Side-chain replacements in a minibinder against a DUF2237 protein

A phenylalanine on a loop of the target, a DUF2237 domain-containing protein, offered an aromatic surface among nearby arginines. A helical minibinder of 73 residues was modelled against this site. All structures and binding outcomes described here were computed rather than measured.

Target sequence: MNNRSEQLNFFNERLEVCSESPMTGYNRNGKCETNAIDLGSHLICATVTKRFLEYTKSMGNDLSTPRPNFRFPGLKDGDNWCLCVSRWVQAQKAGVAPPVVLRATNKKALPYLQNQGLGIEDLENNN

Starting binder sequence: MSKRERVIKNFLSIPRVKKVLGEKGAKKLEKLFLQRNIDEMGEFVNKHSKGLSKEEKKAFNAEPDKLASYFFQ

Structure prediction before any mutation:
């Protein structure tokens, strides 16, 4: 372990950047990386849709309203964002999960998905 | 202890956060966080970053932005 184990996607390769505009990731470095402090598990890189944004806002997760004090510009249809696994699963069960960018999605999401009866196939077939 | 309470307590335990906010600032931020008052939290954090150098401000603001990720799930 040279550098504390790189975090990997589901292809066992280095995580690709999810988005730098908007800047995403718990560490605000554009990657869906986690550490012991990220209790939200922002592990799934998704291309958010209008349907998802409206749904997740209705469920108490407002990703659309700009919050300049936190350098959060508000998301629009087509933006990539590192979603919490629980919010992606919530949307999937409601039939509105956004498409996933697997090369930018952290494979550490798998145990959380399995606890909900889901697997990698559900990330691939989210629509 | 609720997950929300753990989130804010863990955040307030970070040494550089403690230094910038102080004890009184930490208590106020905790109150605003538990009230889910996102806009006042942001104003409060930005007020406490005044007087920091450009590099110190960039480093400090990364921490409240991580805390705010609890609201941008």
């Amino acid at each position: 372990m040279n550098n504390r184990s790189e975090q990997l996607n589901f292809f066992n390769e280095r995580l690709e950047v999810c988005s730098e505009s908007p800047m995403t990731g718990y560490n605000r470095n554009g990657k869906c990386e986690t550490n012991a402090i990220d209790l939200g598990s922002h592990l799934i890189c998704a291309t958010v849709t209008k349907r998802f944004l409206e749904y997740t806002k209705s469920m108490g997760n407002d990703l659309s309203t700009p919050r300049p004090n936190f350098r959060f510009p508000g998301l629009k249809d087509g933006d990539n964002w590192c979603l919490c696994v629980s919010r992606w699963v919530q949307a999937q069960k409601a039939g509105v999960a956004p498409p996933v960018v697997l090369r930018a999605t952290n494979k550490k999401a798998l145990p959380y998905l399995q606890n909900q009866g889901l697997g990698i196939e559900d990330l691939e077939n989210n629509n | 202890m609720s997950k929300r309470e753990r989130v804010i307590k863990n955040f307030l335990s970070i040494p550089r956060v403690k230094k910038v906010l102080g004890e009184k600032g930490a208590k106020k931020l905790e109150k605003l966080f538990l009230q889910r008052n996102i806009d006042e939290m942001g104003e409060f954090v930005n007020k406490h970053s005044k007087g920091l150098s450009k590099e110190e401000k960039k480093a400090f603001n990364a921490e409240p932005d991580k805390l705010a990720s609890y609201f941008f799930q």

That phenylalanine, target F70, lay against binder I38 and M41 in helix 4 and A68 in helix 5. Helix 1 met target L39, and the binder's tail reached target H42, C84 and R87. Each design was made from the baseline, the best sequence up to that point. Residues below belong to the binder unless assigned to the target.

The first design combined R36G, N61Q and F71Y. Loop residue R36 had grazed target G60, while in helix 5, N61 rested on target R71 and F71 brushed target N61 and D62. The predicted consequence for binding was a loss. Q61 added a hydrogen bond to the backbone of target N69, G36 made no steady contact and Y71 stayed peripheral, so the contacts did not explain the result.

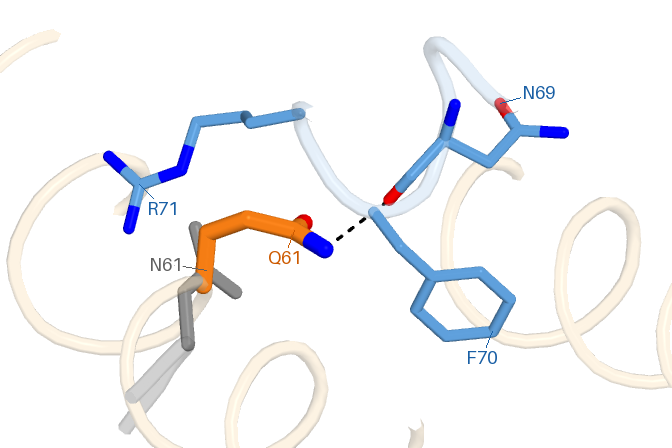
N61Q beside target N69, F70 and R71, with the old side chain gray, the new one orange and target residues blue. Only one of the repeated predictions is pictured each time, with dashes for its possible hydrogen bonds; some don't hold up in repeat predictions, and the text doesn't count them.

K66D reversed the charge of a helix 5 lysine that lay against target Y26. With it applied, predicted binding was greatly reduced, and no reliable complex emerged. Aspartate was probably too short, or unsuitably charged, to lie along the aromatic ring.

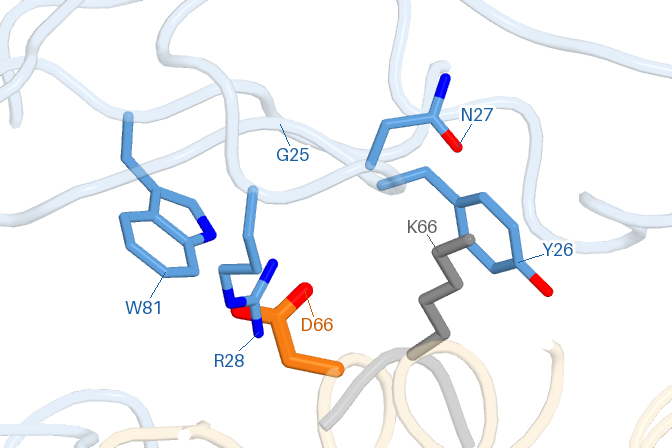
K66D laid onto the earlier pose, near target Y26, N27 and R28.

Next came K66R, S69F and F72M. K66 and S69 had both touched target Y26, and S69 also hydrogen-bonded to target R28 and H42. In the tail, F72 met target H42, R67 and F72. Binding was predicted to deteriorate sharply, and the binder could not be placed with confidence. A ring replacing the small serine may have crowded the interface, although that change was not isolated.

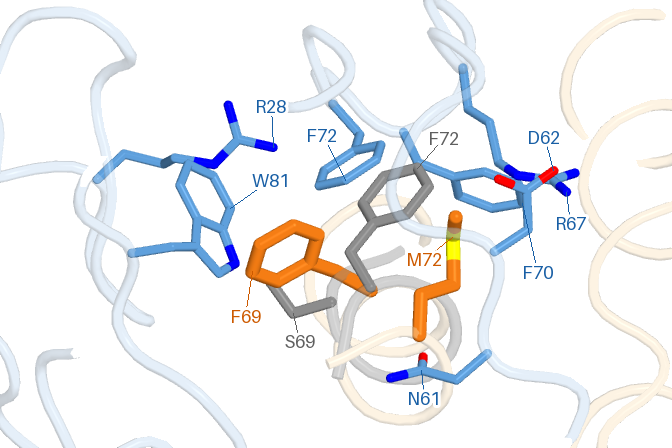
F72M and S69F among target R28, R67, F70 and F72.

P64S replaced a helix 5 proline that only skimmed target F70. The binder was now expected to bind far more readily, and this design became the baseline. S64 hydrogen-bonded to target R71, and V45 came against target F70. Proline lacks the amide hydrogen used in helical bonding, so its removal may also have let the helices settle around the target loop.

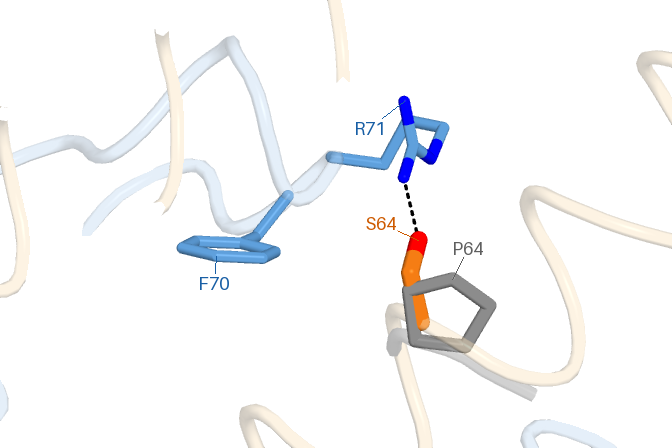
P64S beside target F70 and R71.

I38L, E43D and S69G altered residues that had, respectively, contacted target R67 and F70, grazed target N69, and engaged target Y26, R28 and H42. The modelled complex suggested looser binding. L38 kept its partners and D43 hydrogen-bonded to target N69, but G69 retained only the backbone bond to target H42, and binder F72 left target F70. Losing the serine side chain was a plausible cause.

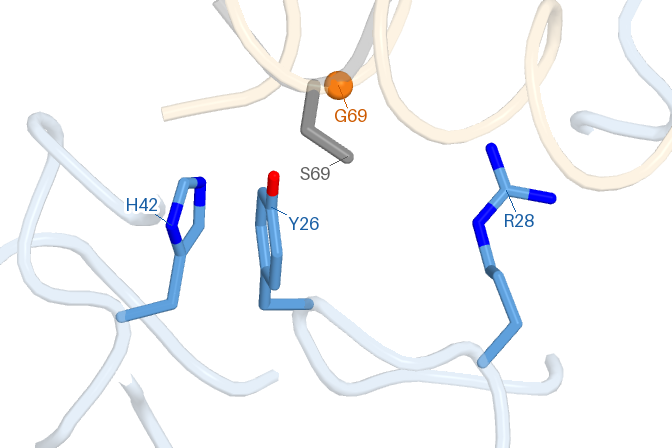
S69G with target Y26, R28 and H42.

G42N added a side chain in helix 4, where glycine had scarcely touched target N69 and F70. The computed outcome was strongly negative. N42 pressed against both and formed a backbone hydrogen bond to target N69. Despite these added contacts, the helix probably needed the clearance that glycine allowed.

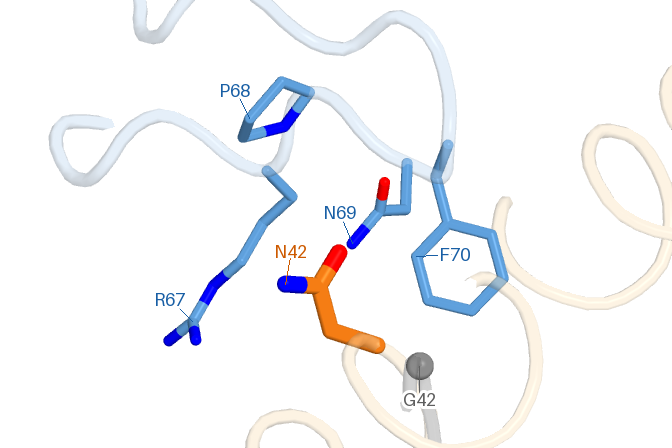
G42N against target R67, P68, N69 and F70.

I38F, D39Y and F72V all changed neighbours of target R67, with which D39 had formed a salt bridge. The prediction was a large loss. The bridge vanished, F38 missed target F70, and V72 reached target L63 but gave up target R67, F70 and the backbone bond to target H42. Any of these losses could have contributed.

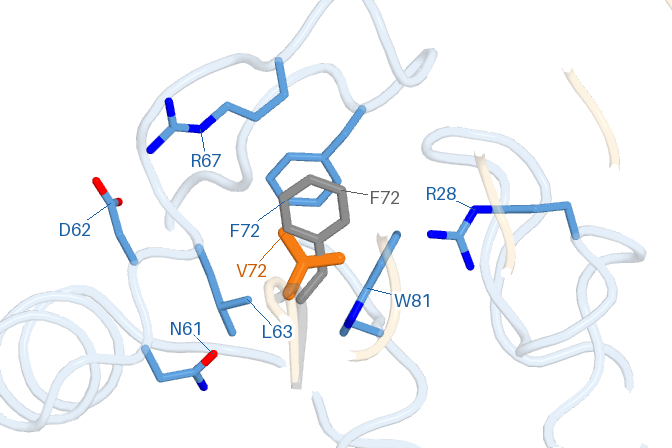
F72V near target L63, R67 and F72.

Another design joined N10Y, E43K and F72L. N10 in helix 1 had no steady partner, E43 grazed target N69, and F72 touched target H42, R67, F70 and F72. Predicted binding was enhanced, and all three replacements were carried forward. Y10 lay against target I37, L72 fitted against target L63 and F72 while keeping the backbone bond to target H42, and D65 gained contact with target F70. Since K43 remained marginal, the new hydrophobic packing seemed the likelier explanation.

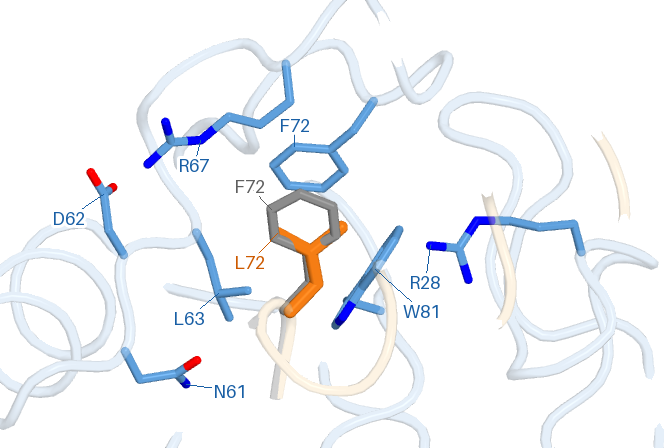
F72L near target L63, R67 and F72.

V7T, N46A and K66R followed. V7 had rested on target L39, N46 in helix 4 on target N69, and K66 on target Y26 and N27. Binding was predicted to improve, making this the baseline. T7 drew back from target L39, A46 kept its contact, and R66 hydrogen-bonded to target N27 while staying on target Y26. That bond may have helped, and arginine alone now seemed unlikely to explain the earlier loss with S69F and F72M.

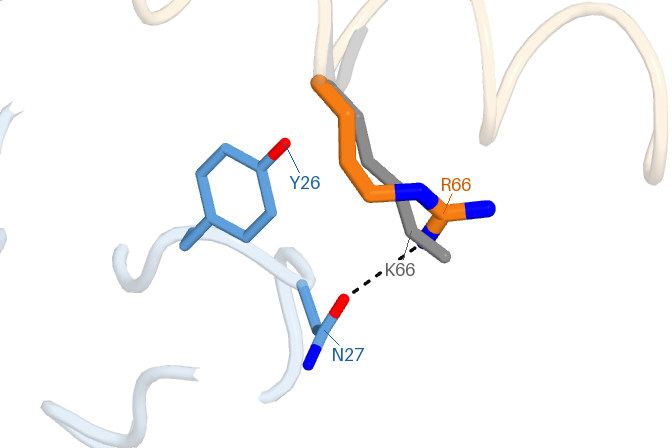
K66R beside target Y26 and N27.

In helix 5, N61D, R66V and F71T replaced residues lying, respectively, on target R71, on target Y26 and N27, and loosely near target N61 and D62. The binder was expected to bind much less readily. D61 gained a salt bridge to target R71, but V66 lacked the bond to target N27, S69 lost target Y26 and R28, and R36 approached the like charge of target R87. These disturbances apparently outweighed the bridge.

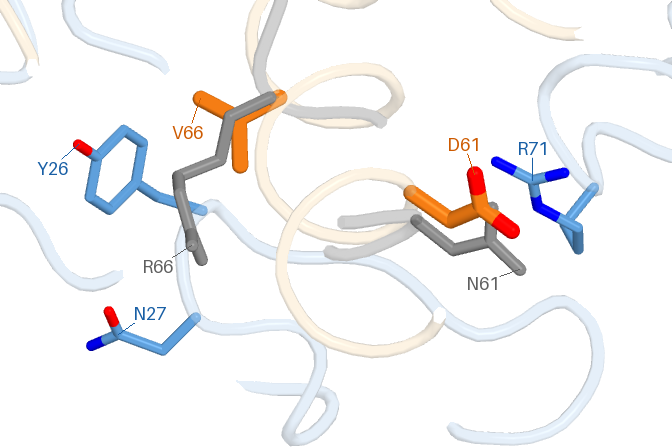
R66V and N61D with target Y26, N27 and R71.

A68V enlarged an alanine that sat against target F70. The model suggested essentially unchanged binding, and the baseline stood. V68 still touched the ring while D65 lost it, so the extra bulk seemed tolerated without benefit.

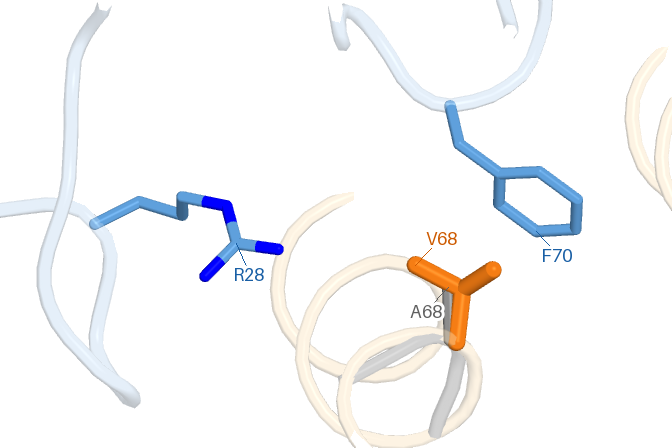
A68V with target R28 and F70.

I38W, L72F and Q73F introduced aromatic side chains. I38 had touched target R67 and F70, L72 had met target H42, L63 and F72, and terminal Q73 had hydrogen-bonded to target N61, C84 and R87. The computed outcome was strongly negative. W38 lost target F70, and the tail shed its hydrogen bonds. Earlier baselines had accommodated phenylalanine at 72, so suspicion fell on the other replacements or the combination.

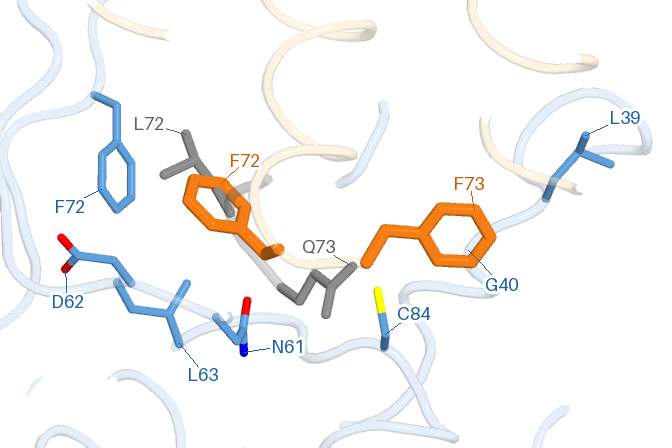
Q73F and L72F near target N61, L63, F72 and C84, with the old binder laid onto the new pose.

R36S, V45A and S69K came next. R36 had skimmed target G60, V45 touched target F70, and S69 engaged target Y26, R28 and H42. A loss of binding was predicted. Neither S36 nor A45 held a steady contact, and K69 lay along target G25 and Y26 without bonding to target R28. That missing bond and thinner packing around target F70 were both plausible causes.

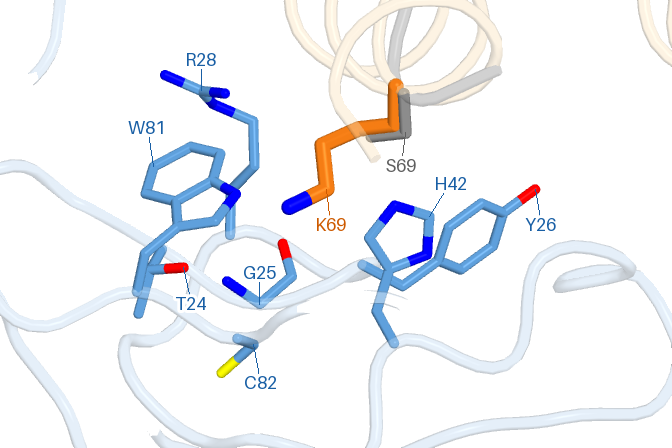
S69K among target G25, Y26, R28 and H42.

S64K, D65Y and Q73N were applied together. S64 and D65 had flanked target F70, D65 formed a salt bridge with target R71, and Q73 bonded to target N61, C84 and R87. Predicted binding was greatly reduced. Although K64 bonded to the backbone of target N69, Y65 could not keep the bridge and the shorter N73 lost the hydrogen bond to target R87. Weaker pairing with these arginines probably mattered.

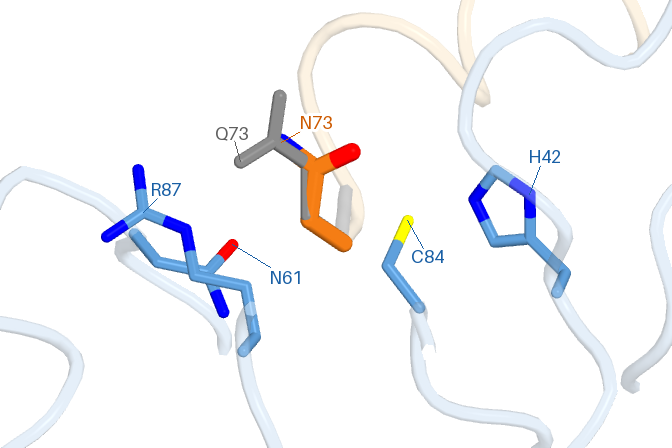
Q73N with target H42, N61, C84 and R87.

R4E reversed a charge in helix 1 at a position with no lasting target contact. Binding was predicted to remain about the same, and the replacement was not kept. E4 likewise found no partner, which presumably explained the indifference.

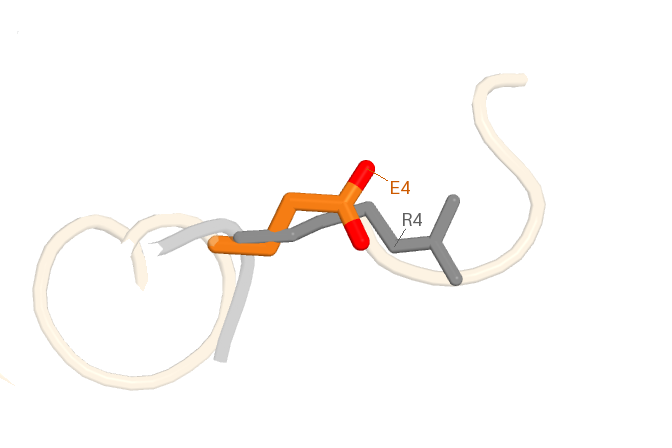
R4E, with no target residue close enough to be drawn.

D65K, S69A and L72V changed residues that had paired with target R71, bonded to target R28, and nestled against target L63 and F72, respectively. The binder was expected to bind far less readily. K65 placed a positive charge beside target R71, A69 lost the bond to target R28, and I38, V45 and S64 all left target F70. V72 kept its contacts and added target W81, so repulsion and the lost interactions seemed the likelier causes.

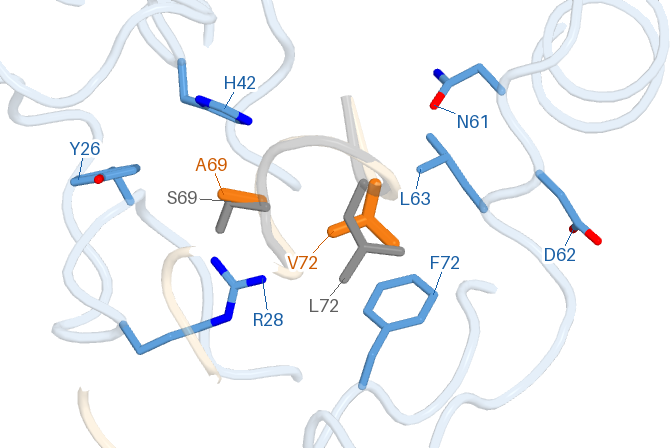
L72V and S69A among target Y26, R28, H42, L63 and F72.

M1Q, Y10F and K43E altered the contact-free first residue, the tyrosine on target I37 and a lysine grazing target N69. The modelled complex suggested no real change in binding, and the baseline was retained. F10 still lay on target I37, implying that the hydroxyl was dispensable, while Q1 and E43 gained nothing.

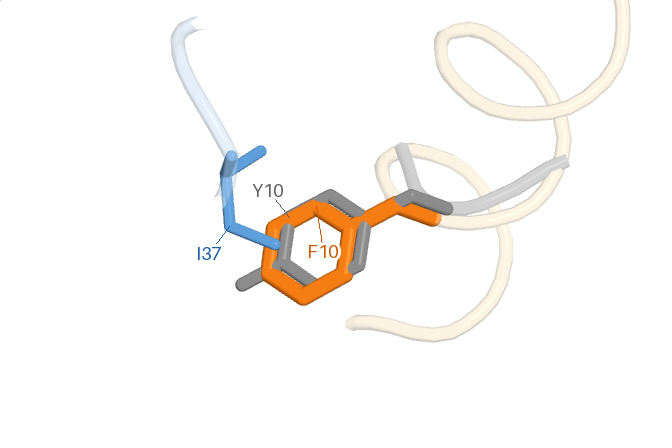
Y10F beside target I37.

T7A, D65L and L72K replaced a threonine barely reaching target L39, the aspartate paired with target R71, and the leucine against target L63 and F72. The computed outcome was strongly negative, with no dependable arrangement of the complex. Removing the salt bridge while putting a charge into a hydrophobic patch was a likely explanation.

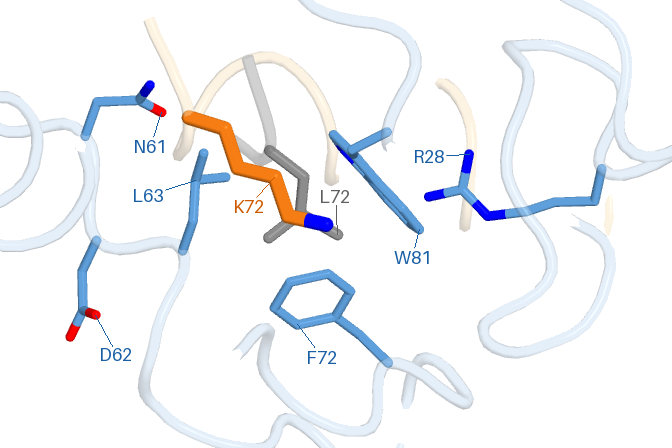
L72K near target L63, F72 and W81.

The best design overall carried V7T, N10Y, E43K, N46A, P64S, K66R and F72L. It was predicted to bind far better than the starting binder, through a confidently modelled interface.

Final binder sequence: MSKRERTIKYFLSIPRVKKVLGEKGAKKLEKLFLQRNIDEMGKFVAKHSKGLSKEEKKAFNAESDRLASYFLQ

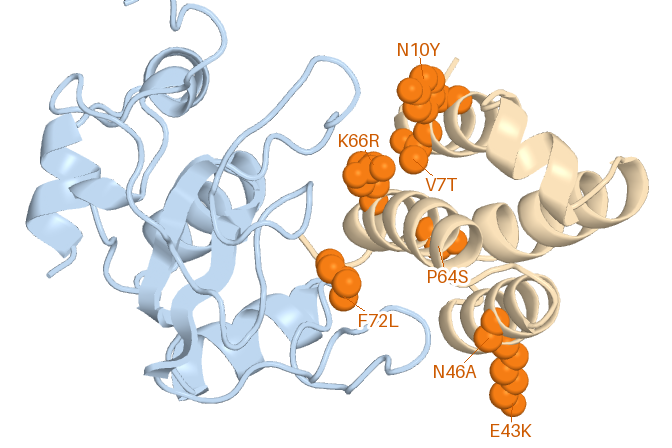
The final complex, with the target pale blue, the binder pale orange and side chains that differ from the start as orange spheres.

The predictions favored surrounding target F70 with the aliphatic side chains of I38, M41, V45 and A68, with glycine at 42 and serine in place of proline at 64, the only gain traced to a single replacement. They favored aspartates at 39 and 65 facing target R67 and R71, a long basic residue at 66 along target Y26, and serine at 69 bonded to target R28. In the tail, the preferred pairing was leucine at 72 against target L63 and F72, with glutamine at 73 bonded to target N61, C84 and R87. Either tyrosine or phenylalanine at 10 covered target I37.

The clearest things to avoid were asparagine at 42 and aspartate at 66, each tested alone. Combined replacements also argued, less directly, against aromatic bulk at 38 or 73, a charge at 72, and giving up S69 or the aspartates that faced the target's arginines.